# Fitting a nanobody to a DUF6188 family protein from Thermocrispum

Acidic side chains are costly to pull away from water, so a binder that covers them must offer something in return. This site on a DUF6188 family protein from Thermocrispum posed that problem, with glutamate-rich loops beside strands bearing both greasy and basic residues.

Target sequence: MDLGVAGQFIAEATGEFALVVRTDGGVEVRVESDFTVSGNRGTVTYSPDTITDSTVFNWLVGKRIIAAVVDDAGALTMTLADGTKISVPPDEEFEAWTLAGPGARKIVSMPGGELTVFSGDK

Starting nanobody: QVQLVESGGGLVQTGGSLRLSCAASGRTARLRVTGWFRQAPGKEREFVSSIQLHIGITFYANSVKGRFTISRDNAKNTVYLQMNSLKAEDTAVYYCAAAERSRFGMPPPEEYDYWGQGTQVTVSS

The two are predicted to dock like this:
Amino acid sequence: MDLGVAGQFIAEATGEFALVVRTDGGVEVRVESDFTVSGNRGTVTYSPDTITDSTVFNWLVGKRIIAAVVDDAGALTMTLADGTKISVPPDEEFEAWTLAGPGARKIVSMPGGELTVFSGDK
Amino acid sequence: QVQLVESGGGLVQTGGSLRLSCAASGRTARLRVTGWFRQAPGKEREFVSSIQLHIGITFYANSVKGRFTISRDNAKNTVYLQMNSLKAEDTAVYYCAAAERSRFGMPPPEEYDYWGQGTQVTVSS
């Protein structure tokens, strides 16, 4: 599934028990399960429960999203123009991530990686 | 630690309305879901409604759907239950509960990490 955010810029990126990315297209992606950030200097794995500094992801602000896709297993990969990749595998027990978009669009990564999509009201 | 305090309970006639509040305090930043449960004398605690705090998705027990509305004010760390068209069978102690992890849908009581003390709702004819 393509999340439809290619070409948008990251307007805000915050961390407090989560990664929260907000785009200039009015989309919010909230990551609440383990994820990785990879790029030139290698790969770092984050556990959202240990993220207490809201500014830890401020360096993402201003970067352009070139792809955000969910594979058949339910893993989210967000690729930025500078080569940064944010990867969110599915969570077996909990919701791994959510998307809130314009027009009350909502997507939930269900436990096990299946997606539930809402459009319009709830 | 998180503390939950319910308010807004009381006595009301059949067909009346009440609004319950659940105020959360302490380390609330980890909370992902708040729910309402109720327990009438001689009955098991039952699910009433829940809301996912960050995305706003709501769930309702069939017995209250269309009459009750759950909402949130994240700036105040408060969740509300608007109860309309109240019936005698709605008489119960209403409990607020919250959890740090979301398991989409209507999780059973043991999935909630924090509980309030309860507020009595009595519907008389």

Residues are numbered sequentially along each chain, not by an antibody scheme. All structures and mutation effects were computed, not measured. Each candidate was compared with the parent sequence, meaning the best design up to that point.

## S102N+R103H

S102N+R103H yielded a binder predicted to grip the target far less firmly than the parent sequence. In CDR3, S102 had hydrogen-bonded to target E95 through both backbone and side chain, while R103 formed a salt bridge with target E93 and lay against F94. The candidate could not be placed reliably, and neither mutation could be blamed individually.

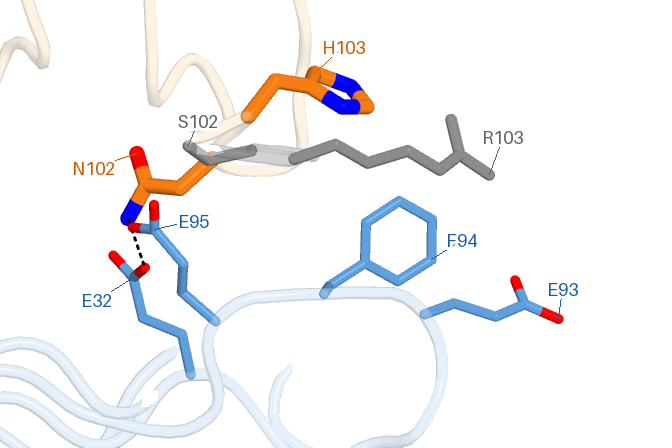
S102N+R103H near target E93, F94 and E95, with old side chains gray, new ones orange and target residues blue. Each close-up shows one of several predicted models, with close polar atoms joined by dashes; the discussion ignores those that don't recur across predictions.

## T58M

All told, the T58M variant was predicted to bind about as strongly as its parent. T58 in CDR2 had no consistent target contact, and methionine only grazed target D121. The binder's R103 lost its salt bridge to target E93, with no evident net cost. The starting sequence stayed.

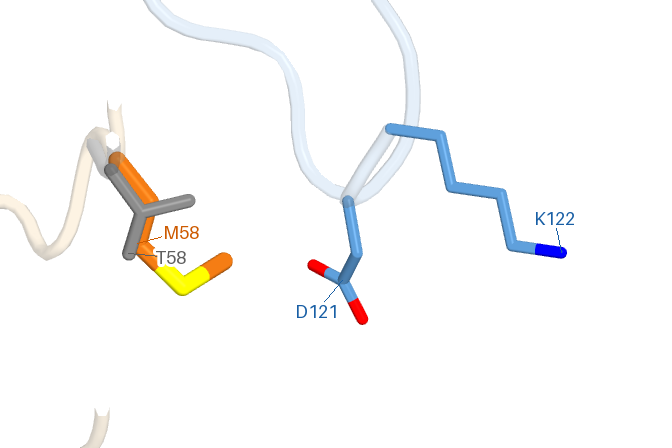
T58M beside target D121 and K122.

## F104G

After F104G, the modelled binder held on more tightly than the parent sequence. This CDR3 phenylalanine had rested against target E95, V108, M110, T116 and F118. Glycine gave up all that packing but kept the backbone hydrogen bond to E95, and the binder's R101 gained one to the backbone of target E32. Perhaps removing the ring let the loop settle better. F104G was carried forward.

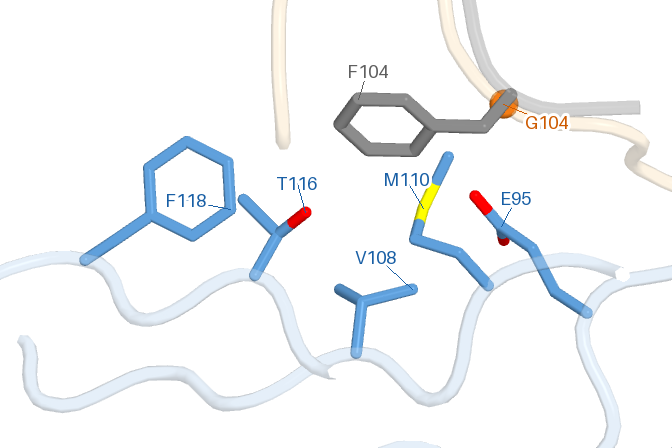
F104G with target E95, V108, M110, T116 and F118.

## R103Q

R103Q left the nanobody a weaker predicted binder. Glutamine still lay against target F94 but lost arginine's packing and salt bridge with target E93. A shorter, neutral side chain apparently could not serve both the aromatic ring and the carboxylate, so arginine stayed.

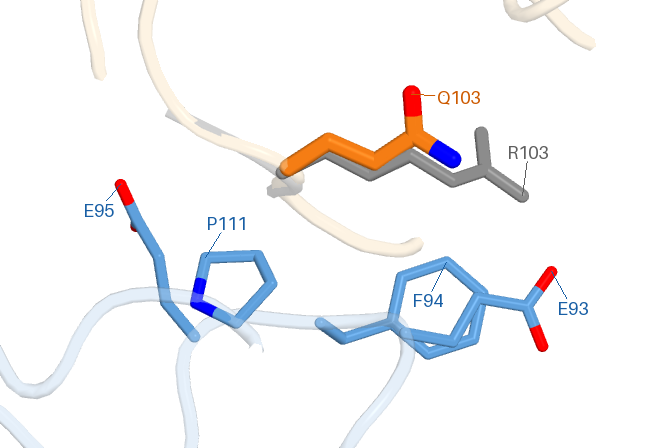
R103Q near target E93, F94, E95 and P111.

## R101V

The R101V variant lost a great deal of predicted affinity. In the parent sequence, this CDR3 arginine hydrogen-bonded to target S33 and the E32 backbone, paired with D91 and packed against F94. No dependable model of the new complex emerged. Valine lacks both the reach and the charge for those polar contacts, which probably explains the loss.

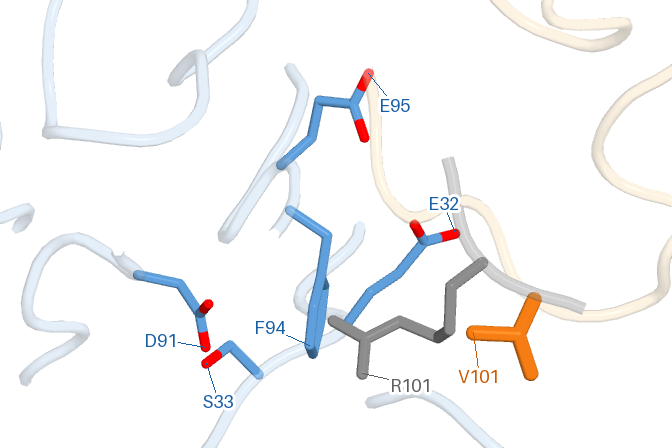
R101V near target E32, S33, D91 and F94.

## Q52H+G56D

With Q52H+G56D, both in CDR2, the binder was predicted to bind more tightly. H52 preserved glutamine's hydrogen bond to target E95 and added packing against it. G56 had only brushed target K106, whereas D56 made a backbone hydrogen bond to it. An acid seems a natural neighbor for lysine, though no salt bridge appeared.

Elsewhere, the binder's I55 lost its backbone bond to target K106, and its R32 gained a bond to the target's E32 backbone. This candidate could not apportion the credit, and both mutations joined F104G in the parent sequence.

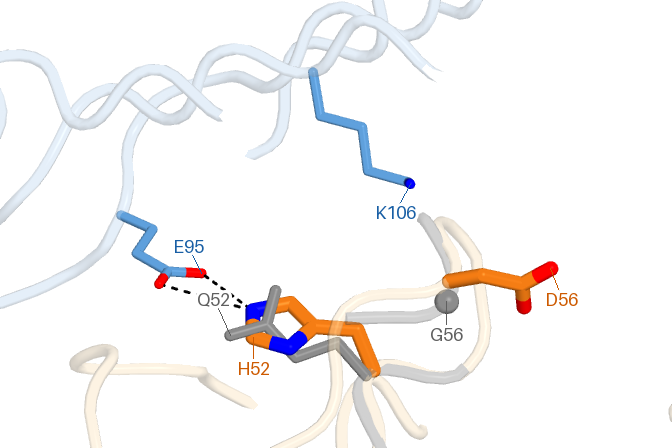
Q52H+G56D with target E95 and K106.

## R32K+H52R

R32K+H52R gave a binder expected to grip about as firmly as its parent. In CDR1, R32 had formed a salt bridge with target E32 and hydrogen bonds to the F17 and E32 backbones, while sitting near the like-charged target R30. Lysine kept only packing on E32.

Meanwhile, R52 replaced histidine's contacts with salt bridges to target E32 and E95, and the binder's S102 stopped packing on E95. Gains and losses may have cancelled. The pair was not kept.

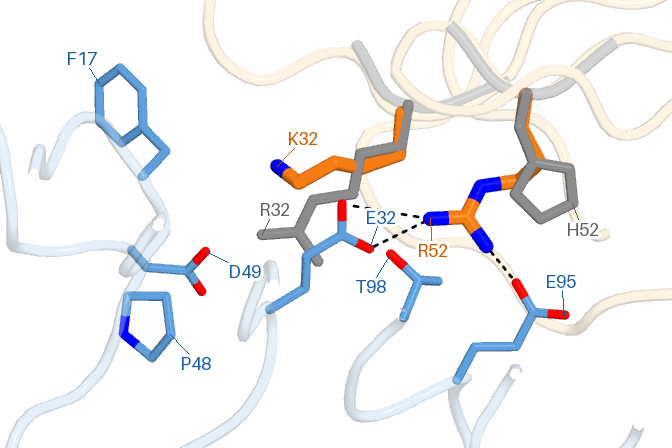
R32K+H52R near target F17, E32 and E95.

## S102H

Overall, the S102H variant bound more weakly in the prediction. Histidine retained the backbone pairing and packing with target E95 but lacked serine's side-chain hydrogen bond. Two neighbors also lost hydrogen bonds: binder R101 to the target's E32 backbone, and binder G104 to target E95. The larger ring probably disturbed the seating of CDR3.

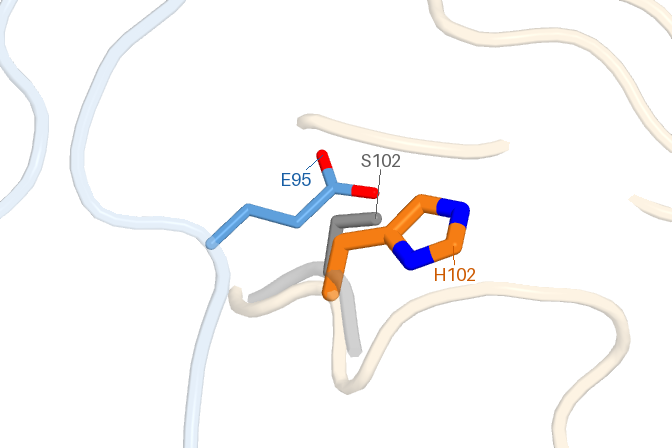
S102H beside target E95.

## P107I

After P107I, the computed hold on the target was much looser. Neither residue at this CDR3 position made lasting contact with the target, and the only loss was the bond from binder R32 to the target's E32 backbone. Contacts hardly explain so large a drop, but proline's constrained backbone may help shape the loop.

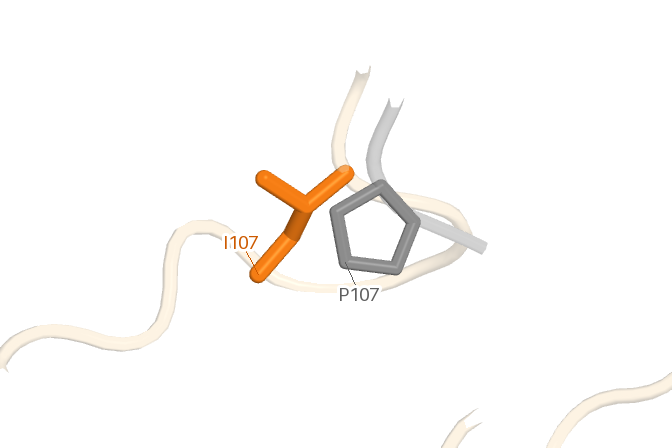
P107I, with no target residue close enough to be drawn.

## A29G+R103N

A29G+R103N made for a far weaker predicted binder. A29 in CDR1 had nestled against target F17, and R103 had engaged target E93 and F94. Glycine removes the methyl group, while asparagine is short and uncharged. Either could have hurt, and the new binding geometry was too uncertain to read.

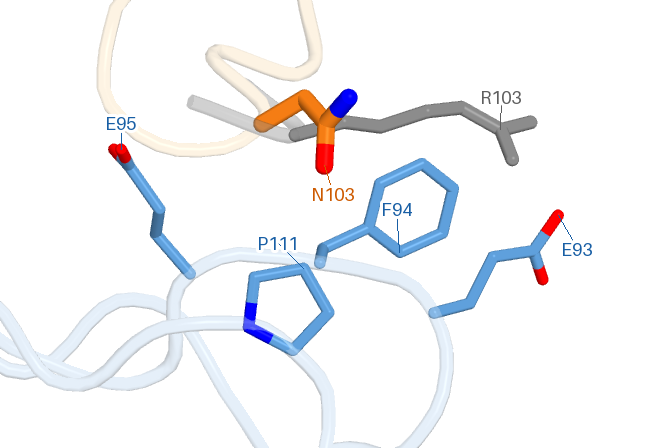
R103N in the variant laid onto the earlier design's pose, near target E93, F94, E95 and P111.

## S102H+P107I

The S102H+P107I variant fell sharply in predicted affinity, in keeping with each mutation's separate effect. I107, like proline, had no stable target contact. This time H102 did make a side-chain hydrogen bond to target E95, yet binder R101 and G104 again lost their bonds to target E32 and E95. That suggests histidine's difficulty lay more in its fit than in its ability to bond.

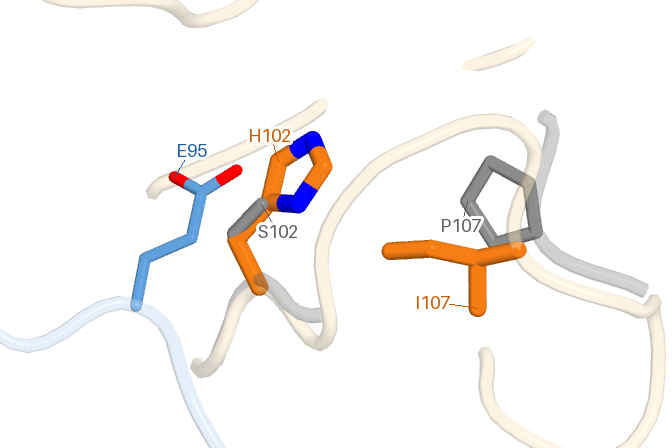
S102H+P107I with target E95.

## R103F

As for R103F, the model had it binding far more loosely than the parent sequence. Phenylalanine might seem a good partner for target F94, but it cannot replace arginine's salt bridge to target E93. No trustworthy pose was found, suggesting that an aromatic surface alone was not enough here.

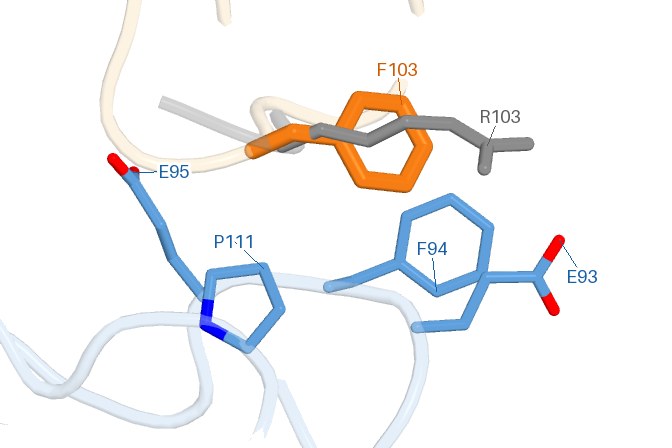
R103F in the variant laid onto the earlier design's pose, near target E93, F94, E95 and P111.

## D56G

D56G produced a binder predicted to grip much less firmly. Restoring glycine removed this position's backbone hydrogen bond to target K106. Binder I55 regained its own bond to K106 but stopped packing on it and on A100, and binder R32 lost its bond to the target's E32 backbone.

Because H52 remained, this reversion showed that D56 mattered in the modelled pair. It may hold CDR2 in a shape that seats I55 well.

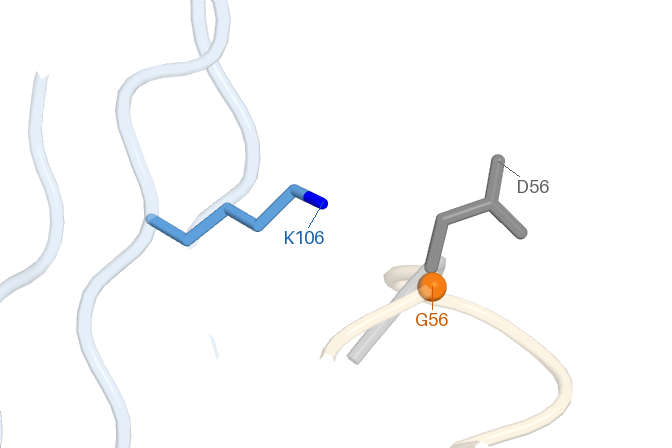
D56G beside target K106.

## D56Y+R103K

On balance, the D56Y+R103K variant was computed to bind more weakly. Tyrosine merely skimmed target K106, without aspartate's backbone hydrogen bond. Lysine packed on target F94 but lost the contacts with E93, so keeping a positive charge did not preserve the salt bridge. The two costs could not be separated.

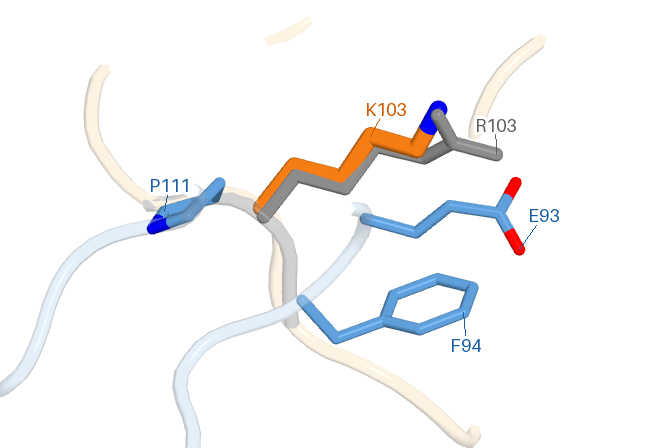
R103K near target E93, F94 and P111.

## I55E

After I55E, the binder was expected to hold on far more loosely. This CDR2 isoleucine had packed against target T98, A100 and K106. Glutamate kept only the T98 packing and, despite a new backbone hydrogen bond to K106, brought its charge close to target E28. Binder R32 also lost its bonds to the target's F17 and E32 backbones. Lost nonpolar contact and repulsion probably both contributed.

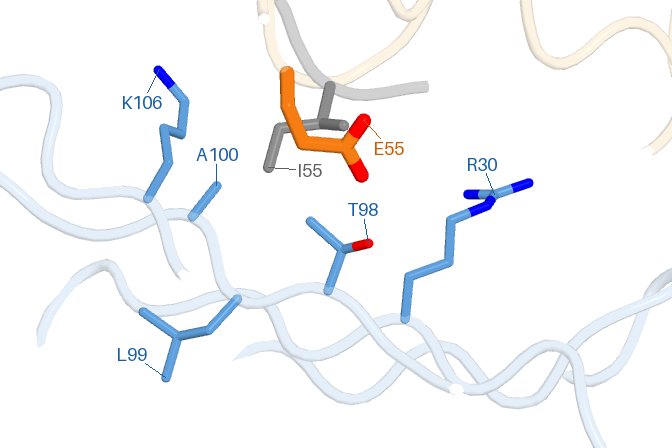
I55E near target T98, A100 and K106.

## H52K+R103A

H52K+R103A left a weaker binder in the prediction. K52 traded histidine's hydrogen bond and packing for a salt bridge with target E95, while A103 made only glancing contact around target E93 and F94. Binder R101 lost its bond to the target's E32 backbone, and binder S102 its packing on E95. The result matched the other R103 replacements, though lysine's share remained unknown.

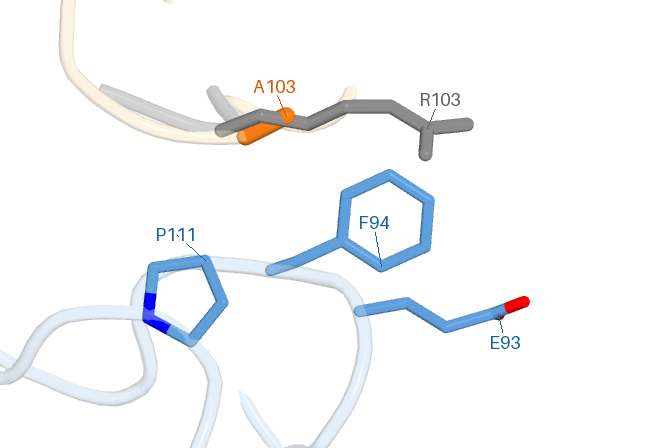
R103A near target E93, F94 and P111.

## I55T

The I55T variant shed much of its predicted affinity. Threonine still packed on target T98 and K106 and added a backbone hydrogen bond to K106, but it missed A100. Binder R32 and H52 lost hydrogen bonds to target E32 and E95, respectively. Since threonine is neutral, the feature shared with I55E was probably the loss of nonpolar bulk.

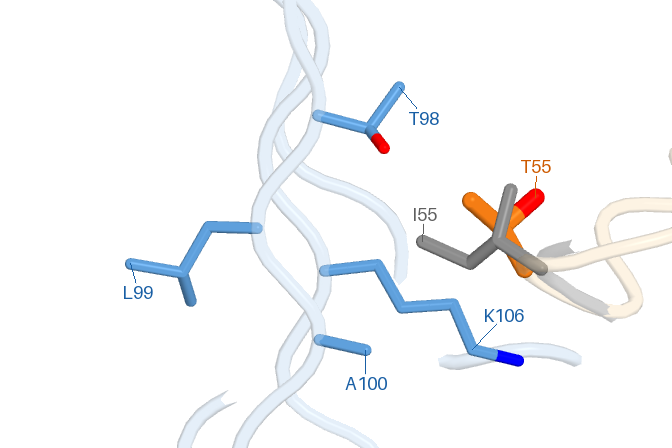
I55T near target T98, A100 and K106.

## R101K+R103L

With R101K+R103L, predicted binding was far looser than for the parent sequence. Both arginines had flanked target F94, with R101 bonding to the target's E32 backbone and R103 pairing with E93. Lysine offers fewer hydrogen-bond donors, and leucine's side chain has none. The complex could not be modelled with confidence, leaving each mutation's role unresolved.

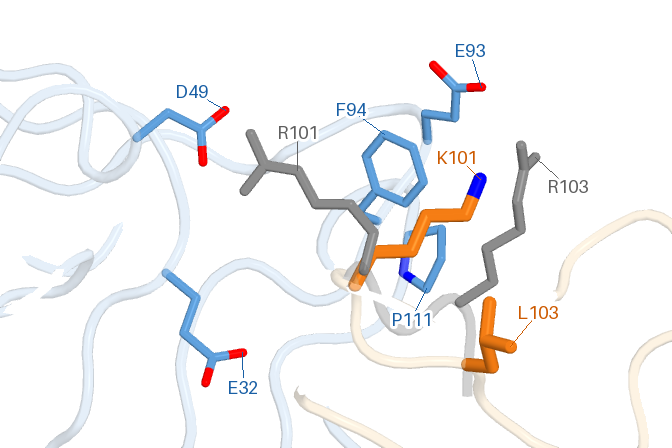
R101K+R103L in the variant laid onto the earlier design's pose, near target E32, E93 and F94.

## What this target wants

The best design carried Q52H+G56D+F104G. It had a confidently modelled interface and was predicted to bind far more strongly than the starting nanobody.

Final sequence: QVQLVESGGGLVQTGGSLRLSCAASGRTARLRVTGWFRQAPGKEREFVSSIHLHIDITFYANSVKGRFTISRDNAKNTVYLQMNSLKAEDTAVYYCAAAERSRGGMPPPEEYDYWGQGTQVTVSS

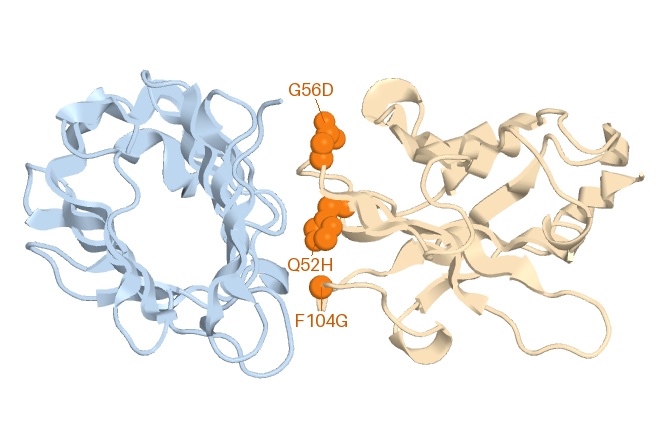
The whole final complex, with the target pale blue, the binder pale orange and side chains that differ from the start as orange spheres.

In CDR3, the predictions favored arginines at 101 and 103, whose long side chains packed on target F94 while reaching the E32 backbone and E93. Every candidate that replaced either fared worse. Target E95 was a hub, met by the binder's H52, small S102 and the backbone of G104. Glycine beat phenylalanine at 104, and proline was preferred at 107 despite lying off the interface.

In CDR2, the models favored nonpolar I55 against target T98, A100 and K106, with D56 beside that lysine. Binder H54 on target R30 and binder I57 on target K106 and F118 went untested. In CDR1, A29 and R30 covered target F17, with R30 also pairing with target D49, while R32 engaged target E32. Lysine at 32 was tolerated alongside arginine at 52.

The predictions argued against polar or acidic residues at binder position 55, glycine at 56, bulky rings at 102 and 104, and giving up either of those CDR3 arginines.